# Reading a nanobody interface one step at a time

The target was an acyltransferase from the Enterobacter cloacae complex: MLIKAFHKFGQILNTTIYKVLFKRLYVNPIKSHFFGVLTIEKEGEVVIEDLFRARRGMCINCKGGKIKIGKSVFFNNNVSINCQQSVSIGDNVLIGESVKIYDHDHDYRKGNIEKRDSFICSPVNIGHNVWIGSNVLILRGVTIGDNCIISAGSIVTKSIPSNNILIQKHISEYKEIKIL

The starting nanobody, numbered sequentially along its chain: DVQLVESGGGSVQAGGSLRLSCAASGKTSDIFLVGWFRQAPGKEREGVAAGYVGFGNTYYADSVKGRFTVSLDNAENTVYLQMNSLKPEDTALYYCAATADEDALPFFAESYDYWGQGTQVTVSS

In silico complex, binder last:
Amino acid sequence: MLIKAFHKFGQILNTTIYKVLFKRLYVNPIKSHFFGVLTIEKEGEVVIEDLFRARRGMCINCKGGKIKIGKSVFFNNNVSINCQQSVSIGDNVLIGESVKIYDHDHDYRKGNIEKRDSFICSPVNIGHNVWIGSNVLILRGVTIGDNCIISAGSIVTKSIPSNNILIQKHISEYKEIKIL
Amino acid sequence: DVQLVESGGGSVQAGGSLRLSCAASGKTSDIFLVGWFRQAPGKEREGVAAGYVGFGNTYYADSVKGRFTVSLDNAENTVYLQMNSLKPEDTALYYCAATADEDALPFFAESYDYWGQGTQVTVSS
Repeated sequence: MLIKAFHKFGQILNTTIYKVLFKRLYVNPIKSHFFGVLTIEKEGEVVIEDLFRARRGMCINCKGGKIKIGKSVFFNNNVSINCQQSVSIGDNVLIGESVKIYDHDHDYRKGNIEKRDSFICSPVNIGHNVWIGSNVLILRGVTIGDNCIISAGSIVTKSIPSNNILIQKHISEYKEIKIL
Repeated sequence: DVQLVESGGGSVQAGGSLRLSCAASGKTSDIFLVGWFRQAPGKEREGVAAGYVGFGNTYYADSVKGRFTVSLDNAENTVYLQMNSLKPEDTALYYCAATADEDALPFFAESYDYWGQGTQVTVSS
């Protein structure tokens, strides 16, 4: 009751502070608010539509490019978005605890030792009405279609057509350690 | 410590409508996902519809998409399944199910901790 009102007010204040700090952050803090960390570097842009909520540990890093978050999106604990080109999330998306989204990789072919900022970027697109389970890793160039469910623990390297459930099964191999 | 009671089943002619209710009681504050399952004679139980409490997300099996609607009334602790344009193939025992597991998969019965006793739906041609 009082604790919930105080917590909501704190989130609105935090979101408003970020809106003042970053001119290319587009959000209505009354309708969409959060705690956590948000950064916008270079010519980056972040758009957050209405009814966005996040639990603790949210981290949005926009190091160039554009992040767009649709209406009624929920981030569970410790969700991060790491964007250099484009990450889009549609409406009615639930993102589970400790999900990580990357639209880029290091460019290993360009000698990353001498040039640590060399990246290969490919847009990540998440459709509408998507459920993403805990500890899912979404990698560059992935498109998740509308009405998809991504089971917890998935490593998403390939696009998923609309109206599908991704269930990744893991195979374990055991080898005895030989002691001389 | 969560009890689910379905009601609203019955007999209807093809093309008709029914609304199923699932009243929840007990320790319901942690319930995260509610779902409807059905089992036709001689068939395995299948997921029909599901909804996440407090988030508005709903999911439907292809066989019922566009005809069935799940809704939640948190004030009444009740889940509804509105079934329109009913077909004889919809004849089954319908179960309400719920879980507090935030990683539960909507159409997988193993993900659900609490189950109702079921309500019969019969659609005649």

All structures and binding outcomes here are predictions, with no experimental measurements behind them.

## Across the CDR loops

Step 1 was F32S/T58H/E102Q. The binder's Phe32 had no steady contact, Thr58's backbone hydrogen-bonded to target Asn129, and Glu102 formed a salt bridge with target Arg55 and a hydrogen bond with Asn76. In predicted binding, this was a step backward from the starting design, which remained the incumbent. No reliable pose emerged, and no single mutation could be blamed.

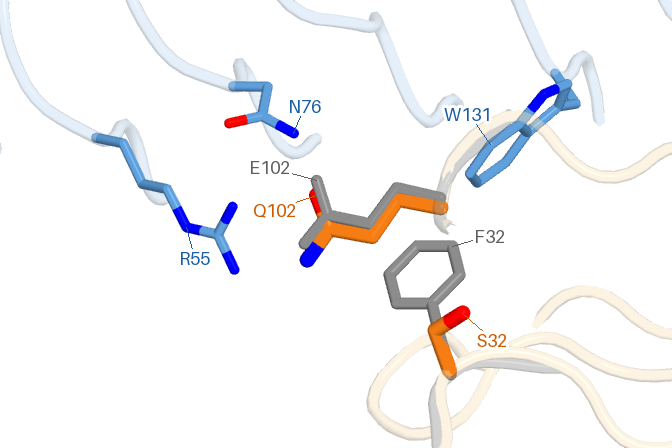
E102Q and F32S on the earlier pose, with old side chains gray, new ones orange, and target Arg55, Asn76 and Trp131 blue. In every panel, a dashed line is a polar contact in that particular model; the text follows the consensus of the predictions, so the two can differ.

Step 2, F32Y/N57Y/T58V, revisited two of those positions and changed Asn57, which hydrogen-bonded to target Asn129 and the Asn92 backbone while resting against Asn92 and Leu94. The modelled interaction was badly undermined, leaving the pose uncertain. Tyrosine may have been too large for Asn57's niche, though it was not tested alone.

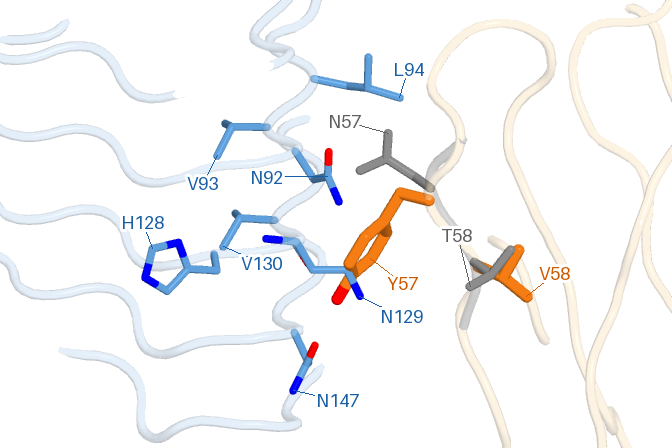
N57Y and T58V on the earlier pose, near target Asn92, Leu94 and Asn129.

Step 3, E110G, removed a CDR3 side chain with no lasting target contact. Its predicted effect on binding was strongly unfavorable. The nanobody could not be placed confidently, and the contacts did not explain why.

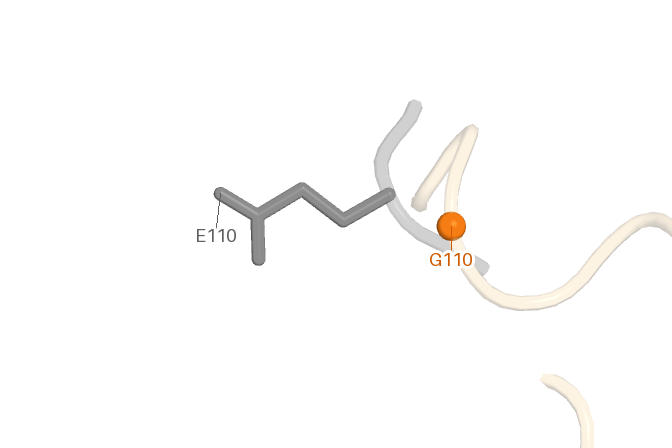
E110G, with no target residue close enough to draw.

## CDR3 and the surface from Trp131 to Ile167

Step 4 was Y52V/E102M/L105I. Tyr52 lay against target Leu94 and Trp131, Glu102 held target Arg55 and Asn76, and Leu105 touched target Ser151. In computed binding, this was an improvement, and it became the incumbent.

Val52 kept both partners, Met102 only grazed target Arg55, Asn76 and Trp131, and Ile105 reached target Ile165 and Ile167. The binder's Leu33 and Tyr59 also settled against Trp131, although Asn57 lost its packing with target Asn92 and Tyr59 its hydrogen bond to the target's Asn129 backbone. Together, the mutations seemed to trade polar contacts for more valuable hydrophobic ones.

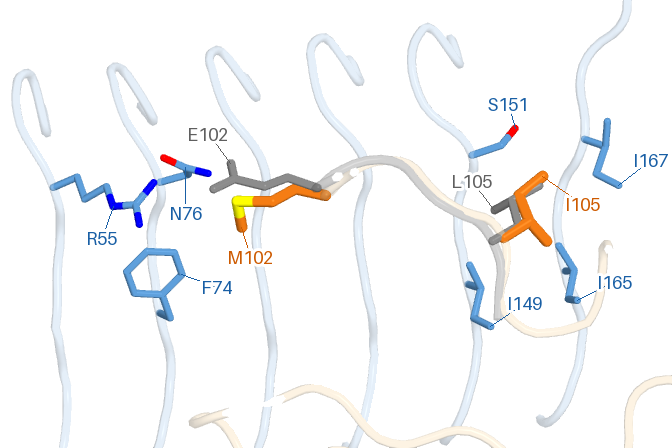
L105I and E102M near target Arg55, Asn76, Ser151, Ile165 and Ile167.

Step 5, I105W, replaced the isoleucine lying against target Ile165 and Ile167. The predicted interaction was severely weakened, with no dependable pose. The indole was probably too bulky for a spot that had accommodated leucine and isoleucine.

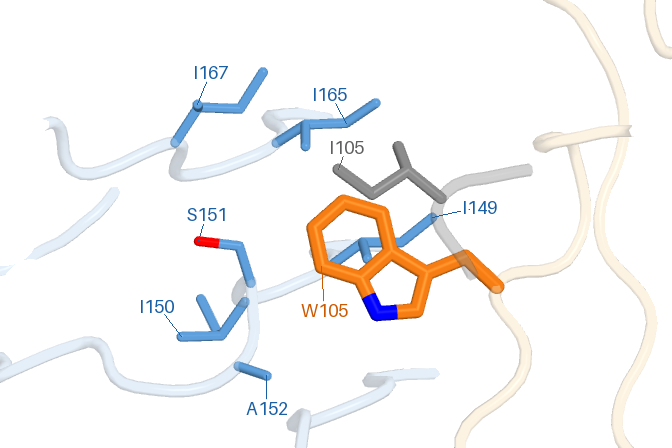
I105W near target Ile149, Ser151, Ile165 and Ile167.

Step 6, I105Q/P106D, changed the same isoleucine along with Pro106, which sat on target Trp131 and Ile149. The computed effect on binding was very unfavorable, and the pose was unresolved. Polar and charged groups are costly to strip of water, so they likely suited this greasy surface poorly.

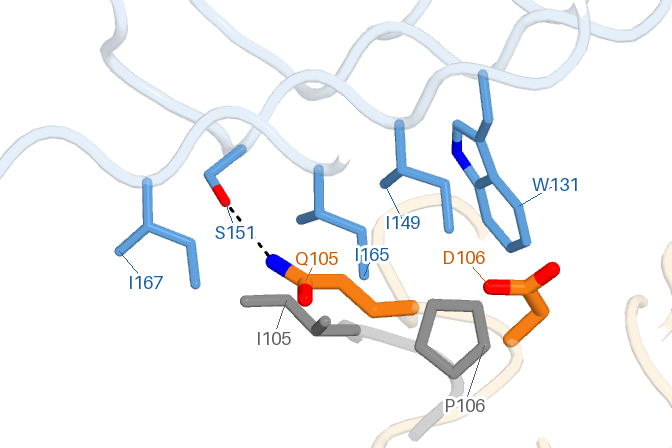
I105Q and P106D near target Trp131, Ile149, Ile165 and Ile167.

Step 7 was Y59L/M102W. Tyr59 leaned on target Trp131 and Ile149, while Met102 made only its glancing contacts. Predicted binding fell far behind the incumbent's, without a trustworthy pose. Losing the tyrosine ring, crowding position 102, or both could have been responsible.

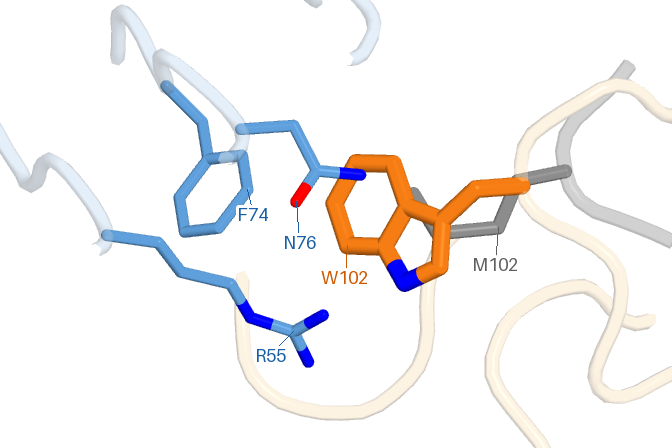
M102W near target Arg55, Phe74 and Asn76.

Step 8 tried E110G on the current incumbent, where Glu110 still had no regular partner. The modelled interaction was essentially undisturbed, and the mutation was not kept. Gly110 made no steady contact either. Elsewhere, Phe107 picked up target Ile165, while Asp103 lost its packing with target Ser134 and Ile105 lost target Ile167. The contrast with step 3 suggested that this mutation's cost depended on the surrounding sequence.

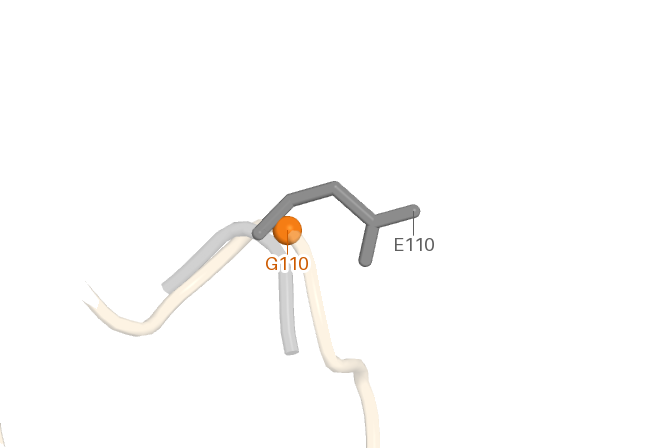
E110G, with no target residue within drawing distance.

## Around Asn129 and Trp131

Step 9 was N57F/M102I. Asn57 still bridged target Asn129 and the Asn92 backbone and touched Leu94, while Met102 was loosely engaged. The predicted effect on binding was heavily unfavorable, and no clear pose formed. Phenylalanine's side chain cannot make those hydrogen bonds, and both aromatic replacements of Asn57 had now appeared in large losses, though always with other mutations.

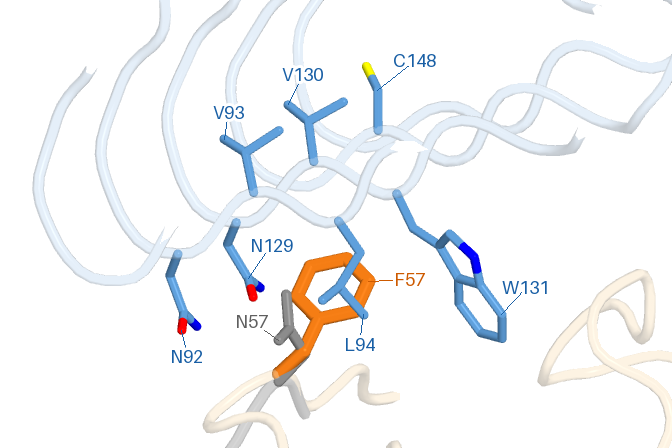
N57F on the earlier pose, near target Asn92, Leu94 and Asn129.

Step 10, L33F, enlarged a CDR1 residue resting on target Trp131. This one mutation greatly undermined the computed interaction and left the placement uncertain. There was probably too little room for a rigid ring beside the tryptophan.

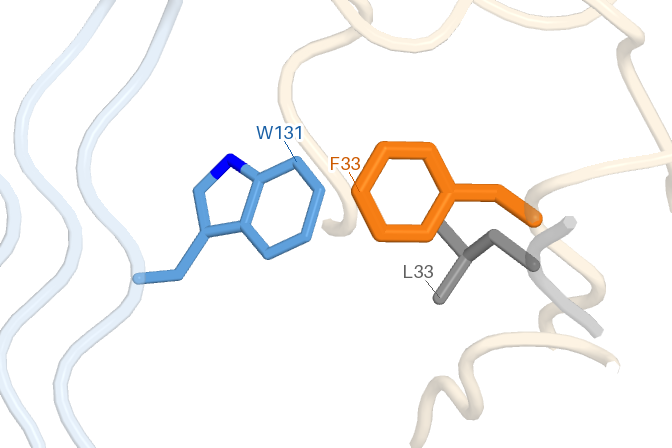
L33F beside target Trp131.

Step 11 was Y59G/A104T. Tyr59 covered target Trp131 and Ile149, whereas the binder's Ala104 just brushed Trp131. In predicted binding, this was a long step backward, with no settled pose. As in step 7, the missing ring was a plausible cause, but threonine could have contributed.

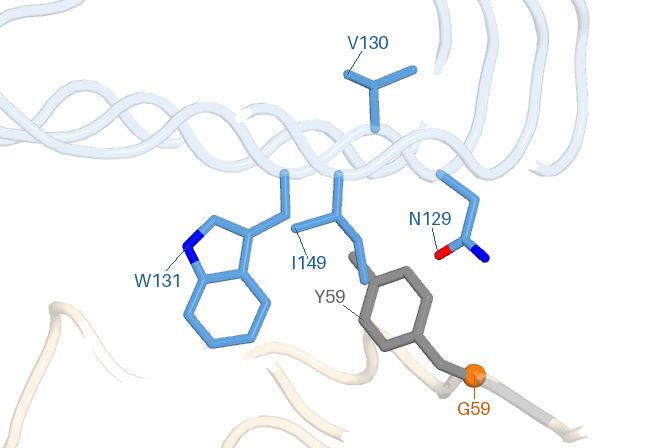
Y59G on the earlier pose, near target Asn129, Trp131 and Ile149.

Step 12, A104L, changed only that alanine at the edge of target Trp131. Its modelled effect on binding was sharply unfavorable, and no convincing pose was found. The position probably needed a small side chain: light contact does not necessarily mean spare room.

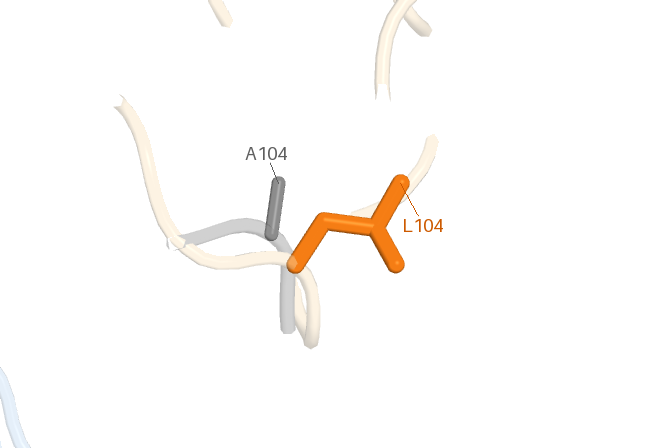
A104L, with no target residue near enough to show.

## The Ser134 loop and the CDR2 contacts

Step 13 was D103N/F108R. Asp103 hydrogen-bonded to both the backbone and side chain of target Ser134 and lay against Ser134 and Ala152, while Phe108 touched target Ile167. In predicted binding, the pair improved on the incumbent and was carried forward.

Asn103 kept the hydrogen bonds and the Ala152 contact, Arg108 only skimmed target Ile167, and Tyr59 regained its bond to the target's Asn129 backbone. A neutral amide may have made the same bonds at a lower burial cost, although Arg108's share was not separated out.

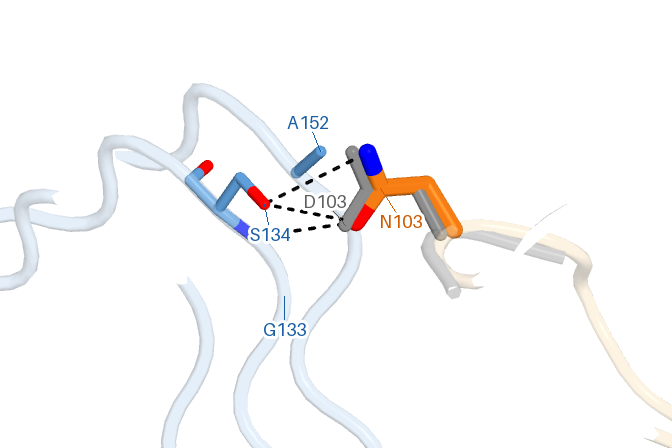
D103N near target Gly133, Ser134 and Ala152.

Step 14 was F55V/N57Q/Y59D, all in CDR2. Phe55 sat on target Phe74 and Leu94, Asn57 bridged target Asn92 and Asn129, and Tyr59 spanned target Asn129, Trp131, Asn147 and Ile149. The predicted interaction was deeply undermined, with no reliable placement. Removing two rings while lengthening the amide probably disturbed both packing and hydrogen-bond geometry.

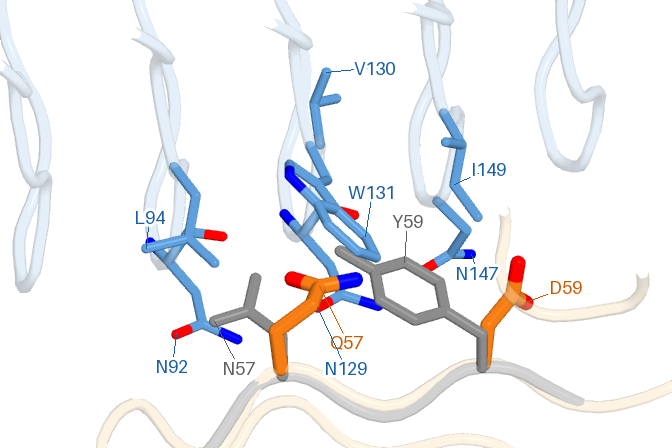
N57Q and Y59D on the earlier pose, near target Asn92, Asn129, Trp131 and Ile149.

Step 15, F55I, changed only the residue facing target Phe74 and Leu94. Its computed effect on binding was strongly unfavorable, and the pose became doubtful. Hydrophobicity alone was apparently insufficient, suggesting that the ring's reach or flat face mattered.

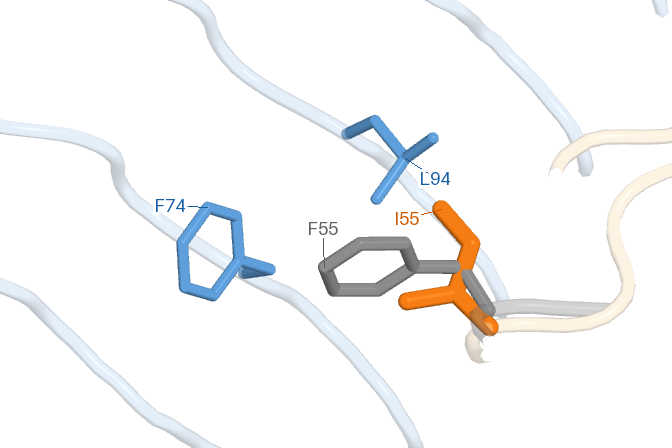
F55I on the earlier pose, beside target Phe74 and Leu94.

## Side chains bordering Trp131

Step 16 was V52F/N103D/E110S. Val52 contacted target Leu94 and Trp131, Asn103 held target Ser134 and Ala152, and Glu110 had no steady partner. Modelled binding dropped far below the incumbent's, with no clear pose. Restoring a ring at 52 and a charge at 103 may have partly undone the earlier gains, but the three effects could not be disentangled.

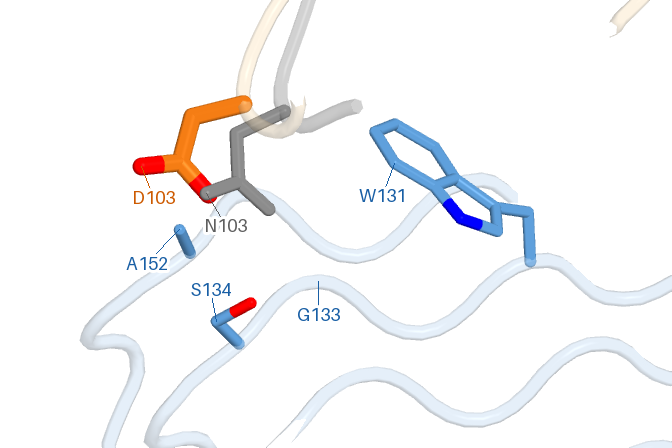
N103D near target Trp131, Gly133, Ser134 and Ala152.

Step 17, L33V, shortened the CDR1 leucine lying against target Trp131. The predicted interaction was reinforced, and this design became the incumbent. Val33 still touched Trp131, so the contacts alone did not explain the gain. Alongside L33F, however, it suggested that a smaller side chain let the tryptophan fit more comfortably.

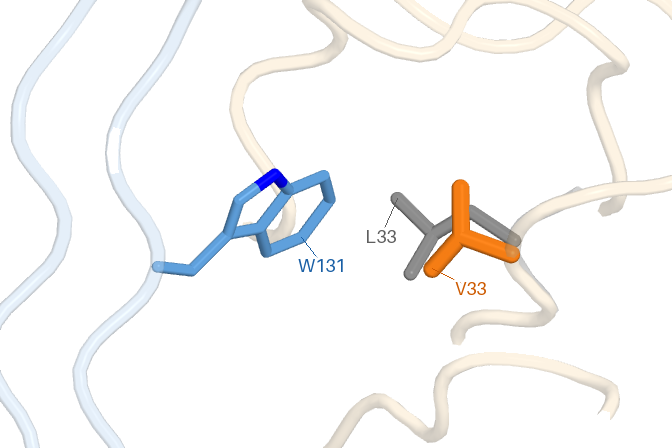
L33V beside target Trp131.

## The whole interface

The best design carried L33V/Y52V/E102M/D103N/L105I/F108R. It was predicted to bind far better than the start, with moderate confidence in the modelled interface.

Its sequence: DVQLVESGGGSVQAGGSLRLSCAASGKTSDIFVVGWFRQAPGKEREGVAAGVVGFGNTYYADSVKGRFTVSLDNAENTVYLQMNSLKPEDTALYYCAATADMNAIPFRAESYDYWGQGTQVTVSS

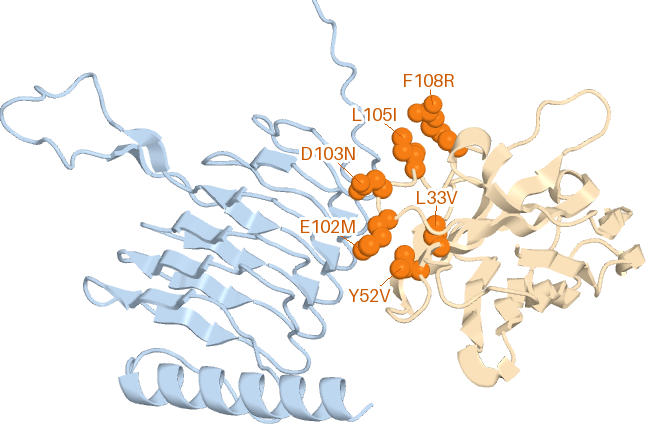
The final complex, with the target pale blue, the binder pale orange and side chains that differ from the start as orange spheres.

Target Trp131 formed the center of this model, surrounded by the binder's Phe32, Val33, Val52, Tyr59 and Pro106 and hydrogen-bonded to the backbone of Met102. Ile105 and Phe107 met target Ile167 and Ile165, respectively. Thr58's backbone bonded to target Asn129, and framework Lys65 to target Asn163.

The predictions favored compact hydrophobic side chains around that tryptophan and the nearby isoleucines: valine at binder position 33, alanine at 104 and, on evidence from combined mutations, valine at 52, isoleucine at 105 and proline at 106. They favored rings at Phe55, against target Phe74 and Leu94, and probably at Tyr59. At the polar sites they leaned toward asparagine, with Asn57 bridging target Asn92 and Asn129 and Asn103 holding target Ser134, while the salt bridge to target Arg55 appeared dispensable. They argued against extra bulk at 33, 104 or 105, against removing the rings at 55 and 59, and against placing polar side chains at 105 and 106 together.